Side-chain changes in a minibinder against ribosomal protein uS5c

The target was uS5c, a small ribosomal subunit protein from Emiliania huxleyi. Its site combined a valine-rich strand with the beginning of a nearby helix, bordered by charged residues.

Target sequence: MVDRKRNYKDRDNRVEWEERVVSVQRVTKVVKGGKKLSFRAVVVVGDQQGKVGVGVGKASDVSTAVRKGVTDGKKNVITVPLTSSNSIPHKINGRFGAAKLVLRPSAPGCGVIAGGAPRIVLELAGIKNILSKQLGSNSLLNNARATIDGLSNLRTFVA

Starting minibinder, 92 residues: RFVVLDPDMSLEEKLERARRFVEEIRDSRGVRMGVYRDEDGNYVLVVRDDRGNRLEIRASTKEDANEILFFITRRIQEYSQISFRFDPEKLN

Predicted structure:
């Protein structure tokens, strides 16, 4: 061990964030005089140590849209209370828009059982063992946000 | 492996070469992509994996650069096992 413990700010500035693009879509904007093409990116950022965020960016090019999504995701980071088995402490539901999912703890070795967008969020949060089920809309953005909703409502103990 | 495409290639050929490159790296754990401008004002697209493979593509218009980047991004998403991130700060 060569380094001292880091505070929250040092952790955010020095920890290497994983950034994963969930989707990029072309978006046509109708303006006077015609159509303009832009791109919308949905991005997940996480440190694999409990911090994870979802962001959206829009721009006239793909790279800038993704960069804005990363910046947005880093502003919206939550901290997940990971168990010693790299799972969650209790069952929780998550919702956003028409998206709904259930998250359940699981034992070491079970892996991450999740569909597309929720899987990305759970993995970048550092969760290694979890069961999930999508119950509503297929929207990639809304399911990523529903996962964040569920994770943000986790409690570490119950009175 | 470091691959630099001929700047004078047609857009269609650049896309096909990009497709082959993405296929070659489908087993990589991480892909980074970036876009920057060279001294002549061209858009330079860089795709790197975590195993030392690198693709560099030049495009003279923003429209072509966006098409190539969108195409590559969609192809990476098809392989679900590729984690990728954008890090334009390392490419400027």
């Amino acid at each position: 061990m060569v380094d001292r413990k880091r505070n929250y700010k040092d952790r955010d500035n020095r920890v290497e964030w994983e950034e994963r693009v969930v989707s990029v879509q072309r978006v046509t904007k109708v303006v006077k005089g015609g159509k303009k093409l832009s791109f919308r990116a949905v991005v997940v950022v996480g440190d694999q140590q409990g911090k994870v965020g979802v962001g959206v960016g829009k721009a006239s090019d793909v790279s800038t849209a993704v960069r804005k999504g990363v910046t947005d995701g880093k502003k919206n980071v939550i901290t997940v209370p990971l168990t010693s088995s790299n799972s969650i402490p209790h069952k929780i539901n998550g919702r956003f828009g028409a998206a709904k999912l259930v998250l359940r703890p699981s034992a070491p070795g079970c892996g991450v059982i999740a569909g597309g967008a929720p899987r990305i969020v759970l993995e970048l949060a550092g969760i290694k063992n979890i069961l999930s089920k999508q119950l509503g809309s297929n929207s990639l953005l809304n399911n990523a946000r529903a996962t964040i909703d569920g994770l943000s409502n986790l409690r570490t103990f119950v009175a | 492996r470091f691959v630099v495409l001929d700047p004078d290639m047609s857009l269609e050929e650049k896309l096909e070469r990009a497709r082959r490159f993405v296929e070659e790296i489908r087993d990589s754990r991480g892909v980074r992509m970036g876009v920057y401008r060279d001294e002549d004002g061209n858009y330079v697209l860089v795709v790197r994996d975590d195993r030392g493979n690198r693709l560099e593509i030049r495009a003279s218009t923003k429209e072509d650069a966006n098409e190539i980047l969108f195409f590559i991004t969609r192809r990476i998403q098809e392989y679900s096992q590729i984690s990728f991130r954008f890090d334009p700060e390392k490419l400027n």

All structures and effects on binding described here were predicted by a model, so they are plausible estimates and not measurements. Initially, the binder's second helix lay against target Ser23 to Arg26, Phe39, Asp61 and Val62, while its fifth strand met target Glu18, Arg20, Val21 and Val66. Each variant was made from the working design, the best obtained up to that point.

In V35Y/L69F/F70D/F86K, binder Val35 had no stable partner, Leu69 had touched target Val62, Phe70 had covered target Val24 to Arg26 and Phe39, and Phe86 had met target Val66. The variant underperformed the start in silico. It could not be placed reliably, perhaps because charges replaced two rings on largely nonpolar surfaces.

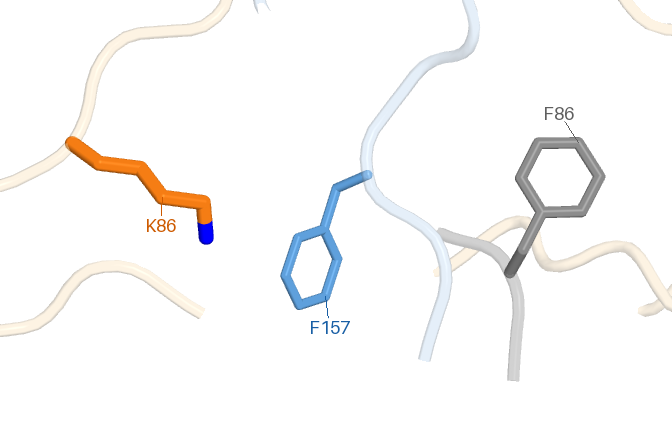
F86K near target Phe157, with the old binder superposed on the new pose (old side chain gray, new orange, target blue). In every panel, a dashed line is a polar contact in that particular model; only those that persist from model to model count as bonds in the text.

R74Q/Q81G replaced binder Arg74, which grazed target Val24, and the unengaged Gln81. Predicted performance was unchanged, and the start was retained. In a shifted pose, Gln74 and Gly81 hydrogen-bonded to the target backbone at Val24 and Gly116, respectively. Lost packing by binder Phe84 and Phe86 may have offset these gains.

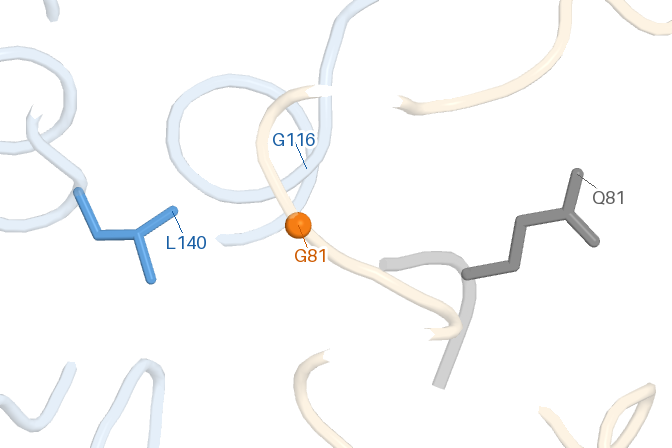
Q81G with target Gly116 and Leu140, the old binder superposed on the new pose.

E67W/F70Q altered binder Glu67, salt-bridged to target Arg26, and the broadly packed Phe70. This variant roughly matched the start in silico and was set aside. The binder lay differently, with Trp67 unengaged and Gln70 brushing target Arg155 and Thr156, so the tie said little about the original site.

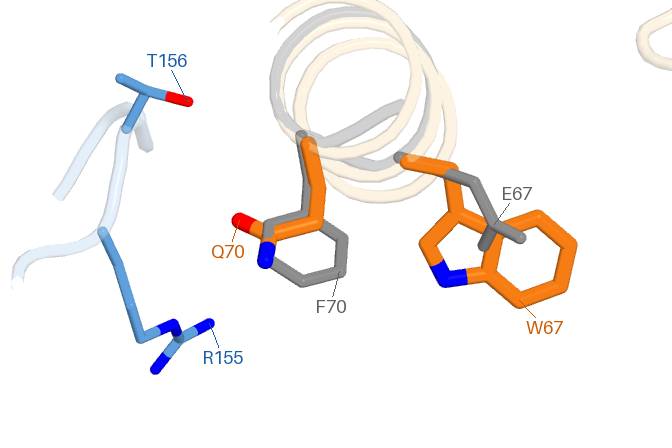
E67W/F70Q with target Arg155 and Thr156, the old binder superposed on the new pose.

D27G/R74Q/Q77L/N92Q changed two noncontacting binder loop residues, along with Arg74 beside target Val24 and Gln77 on target Ser23. It outperformed the start in silico and became the working design. Gln74 bonded to the backbone of target Val24, Leu77 spanned target Val21 and Ser23, and binder Phe84 gained a backbone hydrogen bond to Val21. Leucine plausibly suited this valine-rich strand, and the loop positions remained unengaged, but no swap was tested alone.

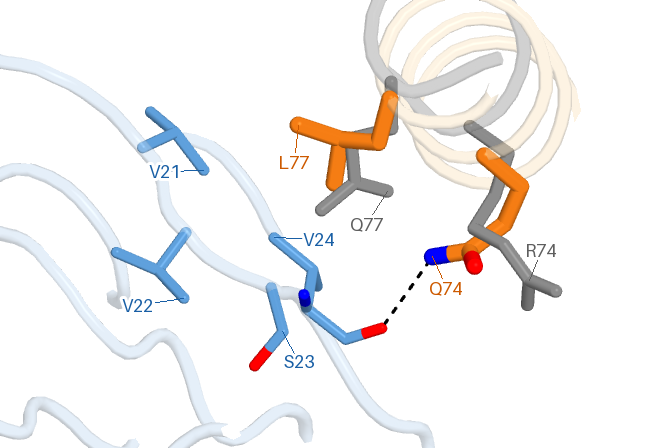
R74Q/Q77L with target Val21, Val22, Ser23 and Val24.

In T73M/Q74D/S83E/F86Q, binder Thr73 and Gln74 had contacted target Val24, Ser83 had bonded to target Arg20, and Phe86 had rested on target Val62, Ser63 and Val66. The computed outcome was level, and the swaps were not kept. Met73 reached target Val21, Glu83 paired with Arg20, and Gln86 met target Arg67, possibly compensating for the lost hydrogen bonds to Val21 and Val24.

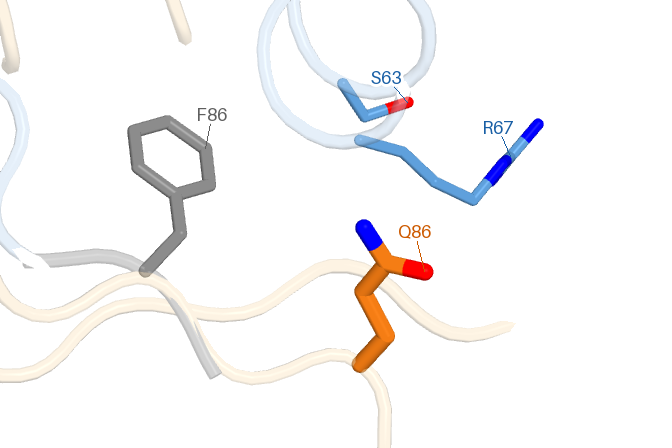
F86Q with target Ser63 and Arg67, the old binder superposed on the new pose.

F70W/F84E exchanged binder Phe70, seated among target Val24 to Arg26, Phe39 and Val62, and binder Phe84, which packed against and bonded to target Val21. In silico it underperformed severely, and no dependable pose emerged. Tryptophan may have been too bulky, or glutamate unsuited to lying against valine.

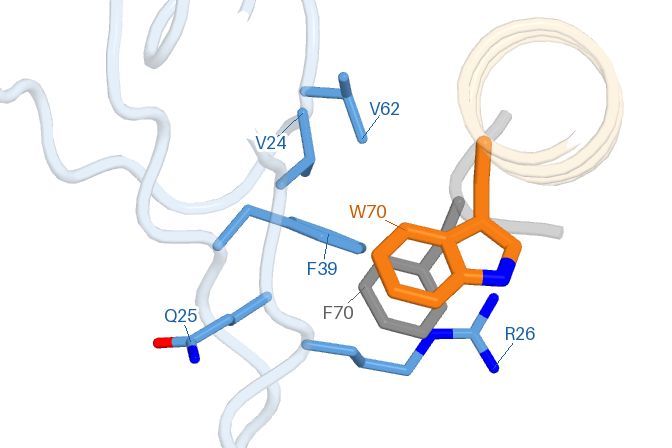
F70W with target Val24, Gln25, Arg26, Phe39 and Val62.

L69Y/R85N involved binder Leu69, on target Val62, and Arg85, then only skimming target Glu19 and Val21. The variant probably underperformed in silico and was dropped. Tyr69 added target Ser63, whereas binder Phe86 lost Val62 and Ser63, suggesting competition between the rings. Asn85 found no partner, and the backbone bond to Val21 passed from binder Phe84 to Ile82.

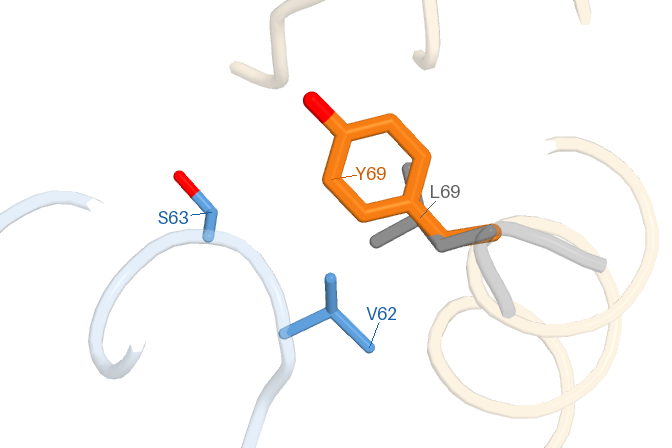
L69Y with target Val62 and Ser63.

N66K/L77H replaced binder Asn66, which touched target Phe39 and Asp61 and bonded to the backbone of Ser60 and Val62, and binder Leu77, on target Val21 and Ser23. It underperformed by a wide margin in silico, and its placement was uncertain. Lysine presumably could not reproduce the short amide's bonds, although putting a more polar histidine on the strand could also have been responsible.

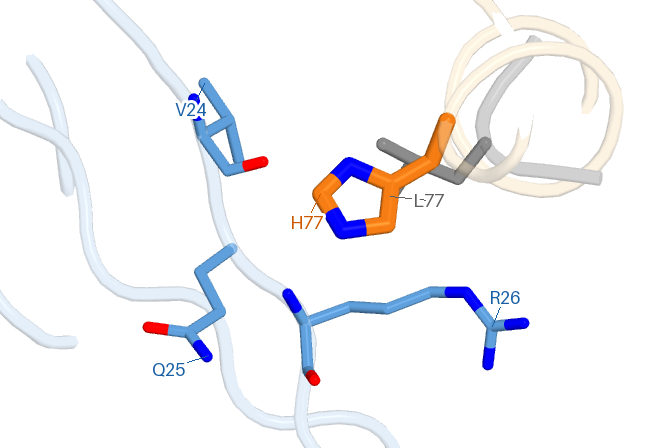
L77H with target Val24, Gln25 and Arg26, the old binder superposed on the new pose.

F84L/E89D changed binder Phe84, on target Val21, and Glu89, a loop residue without lasting contacts. The pair outperformed the working design in silico and was carried forward. Leu84 preserved both the packing and the backbone bond, while Asp89 formed a salt bridge with target Arg67. Either the new charge pair or an easier fit of the smaller side chain could explain the gain.

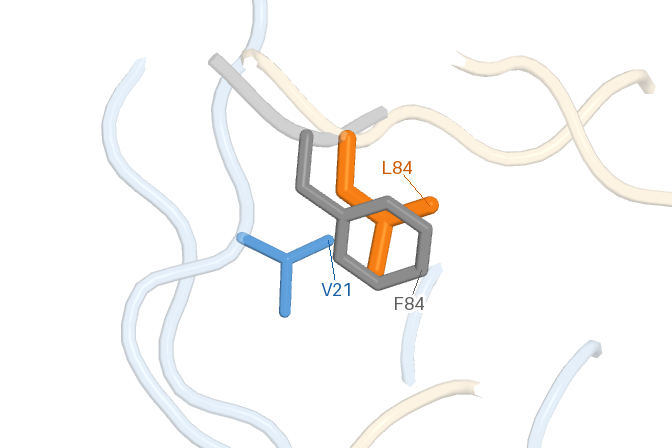
F84L with target Val21.

Both binder residues in I82L/S83A had adjoined target Arg20, Ile82 loosely and Ser83 more closely. In silico this variant outperformed the working design and replaced it. Ala83 still lay against Arg20 and Leu82 had no persistent contact, so the contacts left the improvement unexplained.

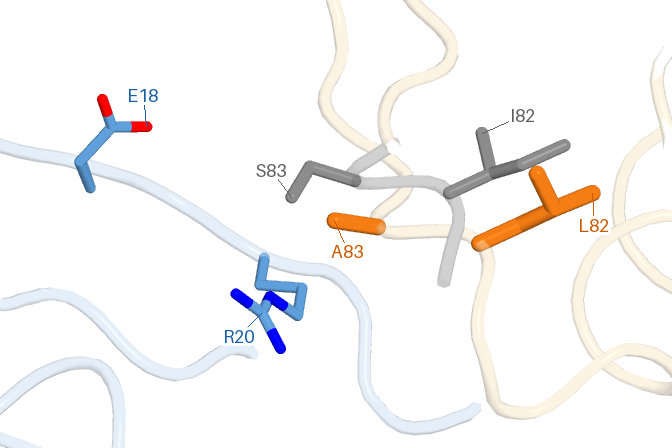
I82L/S83A with target Glu18 and Arg20.

E16R/S80G affected the binder's first helix and a loop, at positions that had not engaged the target. It probably underperformed in silico. The Gly80 backbone bonded to target Arg119, but binder Phe70 lost target Val62 and binder Leu77 lost target Val21. A more flexible loop may have loosened the neighbouring helix.

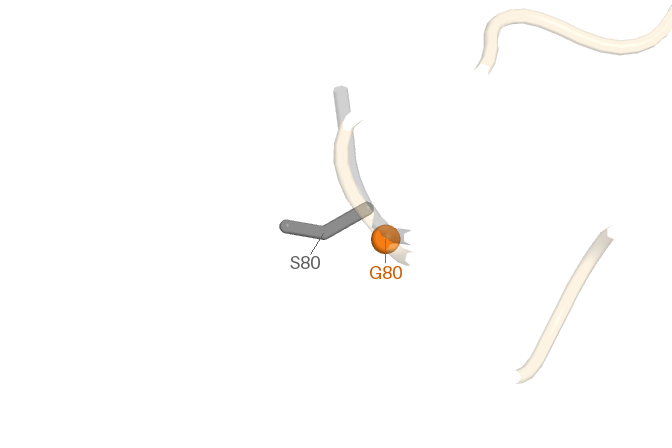
S80G, with no target residue near enough to draw.

M33I/S80P changed the same loop serine and Met33, in the binder's second strand, which also lacked a partner. The prediction was essentially a tie, leaving the working design in place. The Pro80 backbone bonded to target Arg20, and minor gains elsewhere perhaps balanced the same packing losses seen with glycine.

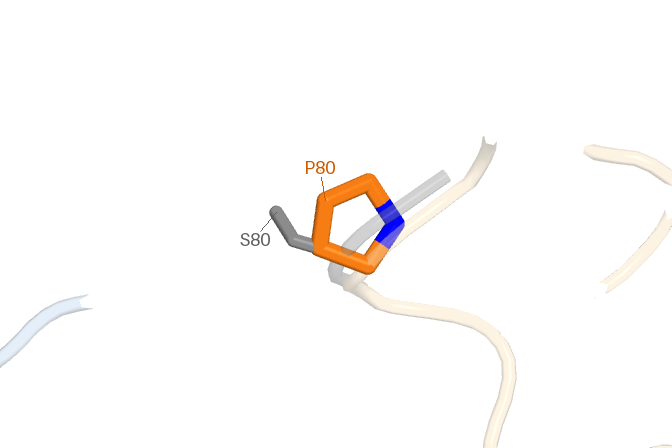
S80P, with no target residue within drawing range.

Q74M/P88E replaced binder Gln74, bonded to the backbone of target Val24, and Pro88, by then a free loop residue. The variant underperformed in silico. Met74, whose side chain cannot donate a hydrogen bond, merely grazed Val24. Glu88 paired with target Arg67 but approached the like-charged target Glu19, and binder Lys62 and Asn66 lost polar links to target Asp61 and Val62. These costs likely combined, since the Asp74 variant had lost the Val24 bond without a net penalty.

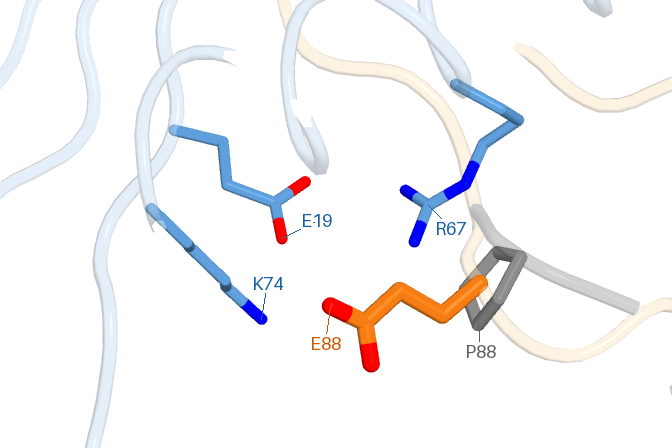
P88E with target Glu19, Arg67 and Lys74.

L77I/L84F exchanged binder Leu77, lying across target Val21 to Ser23, and Leu84, paired with target Val21. Underperformance in silico was large. Ile77 additionally reached target Val24, yet the hydrogen bonds from binder positions 74 and 84 to the target backbone disappeared. Because Phe84 had been compatible with both bonds earlier, β-branched isoleucine may have altered how the helix sat, though its effect was not isolated.

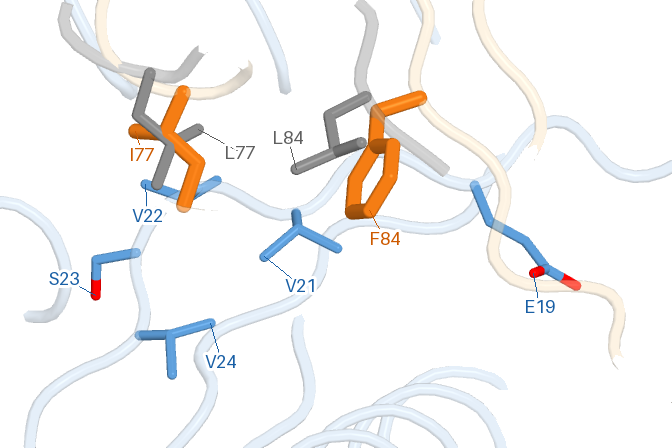
L77I/L84F with target Glu19 and Val21 to Val24.

In E67D/Q74F, binder Glu67 had been only marginally in touch with target Arg26, and Gln74 had bonded to target Val24. This variant heavily underperformed in silico. Asp67 formed a salt bridge with Arg26, but Phe74 found no stable contact, and binder Lys62 lost its salt bridge to target Asp61. As with methionine, losing the amide alongside other anchors seemed the likely cause.

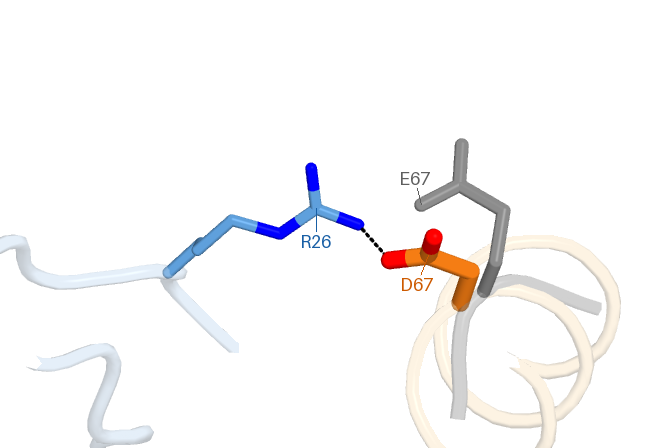
E67D with target Arg26.

The best design overall was therefore the one reached with I82L/S83A, carrying D27G/R74Q/Q77L/I82L/S83A/F84L/E89D/N92Q in total. It far outperformed the start in silico, and its interface was predicted with moderate confidence.

Final sequence: RFVVLDPDMSLEEKLERARRFVEEIRGSRGVRMGVYRDEDGNYVLVVRDDRGNRLEIRASTKEDANEILFFITQRILEYSQLALRFDPDKLQ

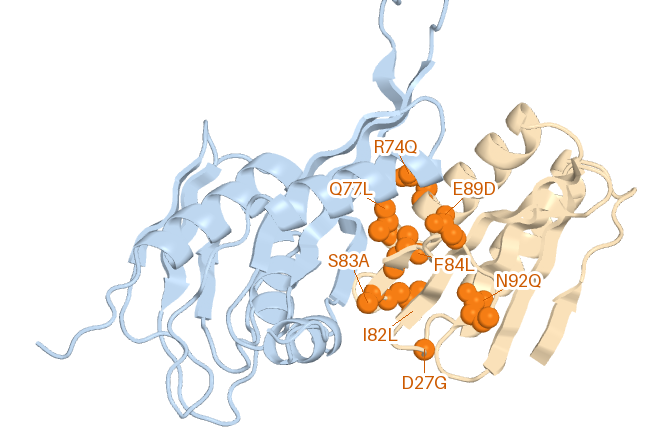
The final complex, with the target pale blue, the binder pale orange and side chains that differ from the start as orange spheres.

The predictions favored a binder that covered the target's valines while hydrogen-bonding to the adjacent backbone, although the grouped swaps make individual preferences inferences. On the binder's helix, this meant Leu69 on target Val62, Phe70 over target Val24 and Phe39, Thr73 on Val24, and Leu77 along target Val21 to Ser23, with the amides Asn66 and Gln74 as polar anchors. On the binder's strand, it meant a small Ala83 beside target Arg20, Leu84 paired with target Val21, and Phe86 reaching the target helix. At the rim, binder Lys62, Arg85 and Asp89 complemented target Asp61, Glu18 and Arg67. The predictions disfavored variants that put charges at binder positions 66, 70, 84 or 86, larger rings at 69 or 70, nonpolar residues at 74, or histidine or isoleucine at 77, and an added salt bridge did not yield an improvement when existing anchors were lost.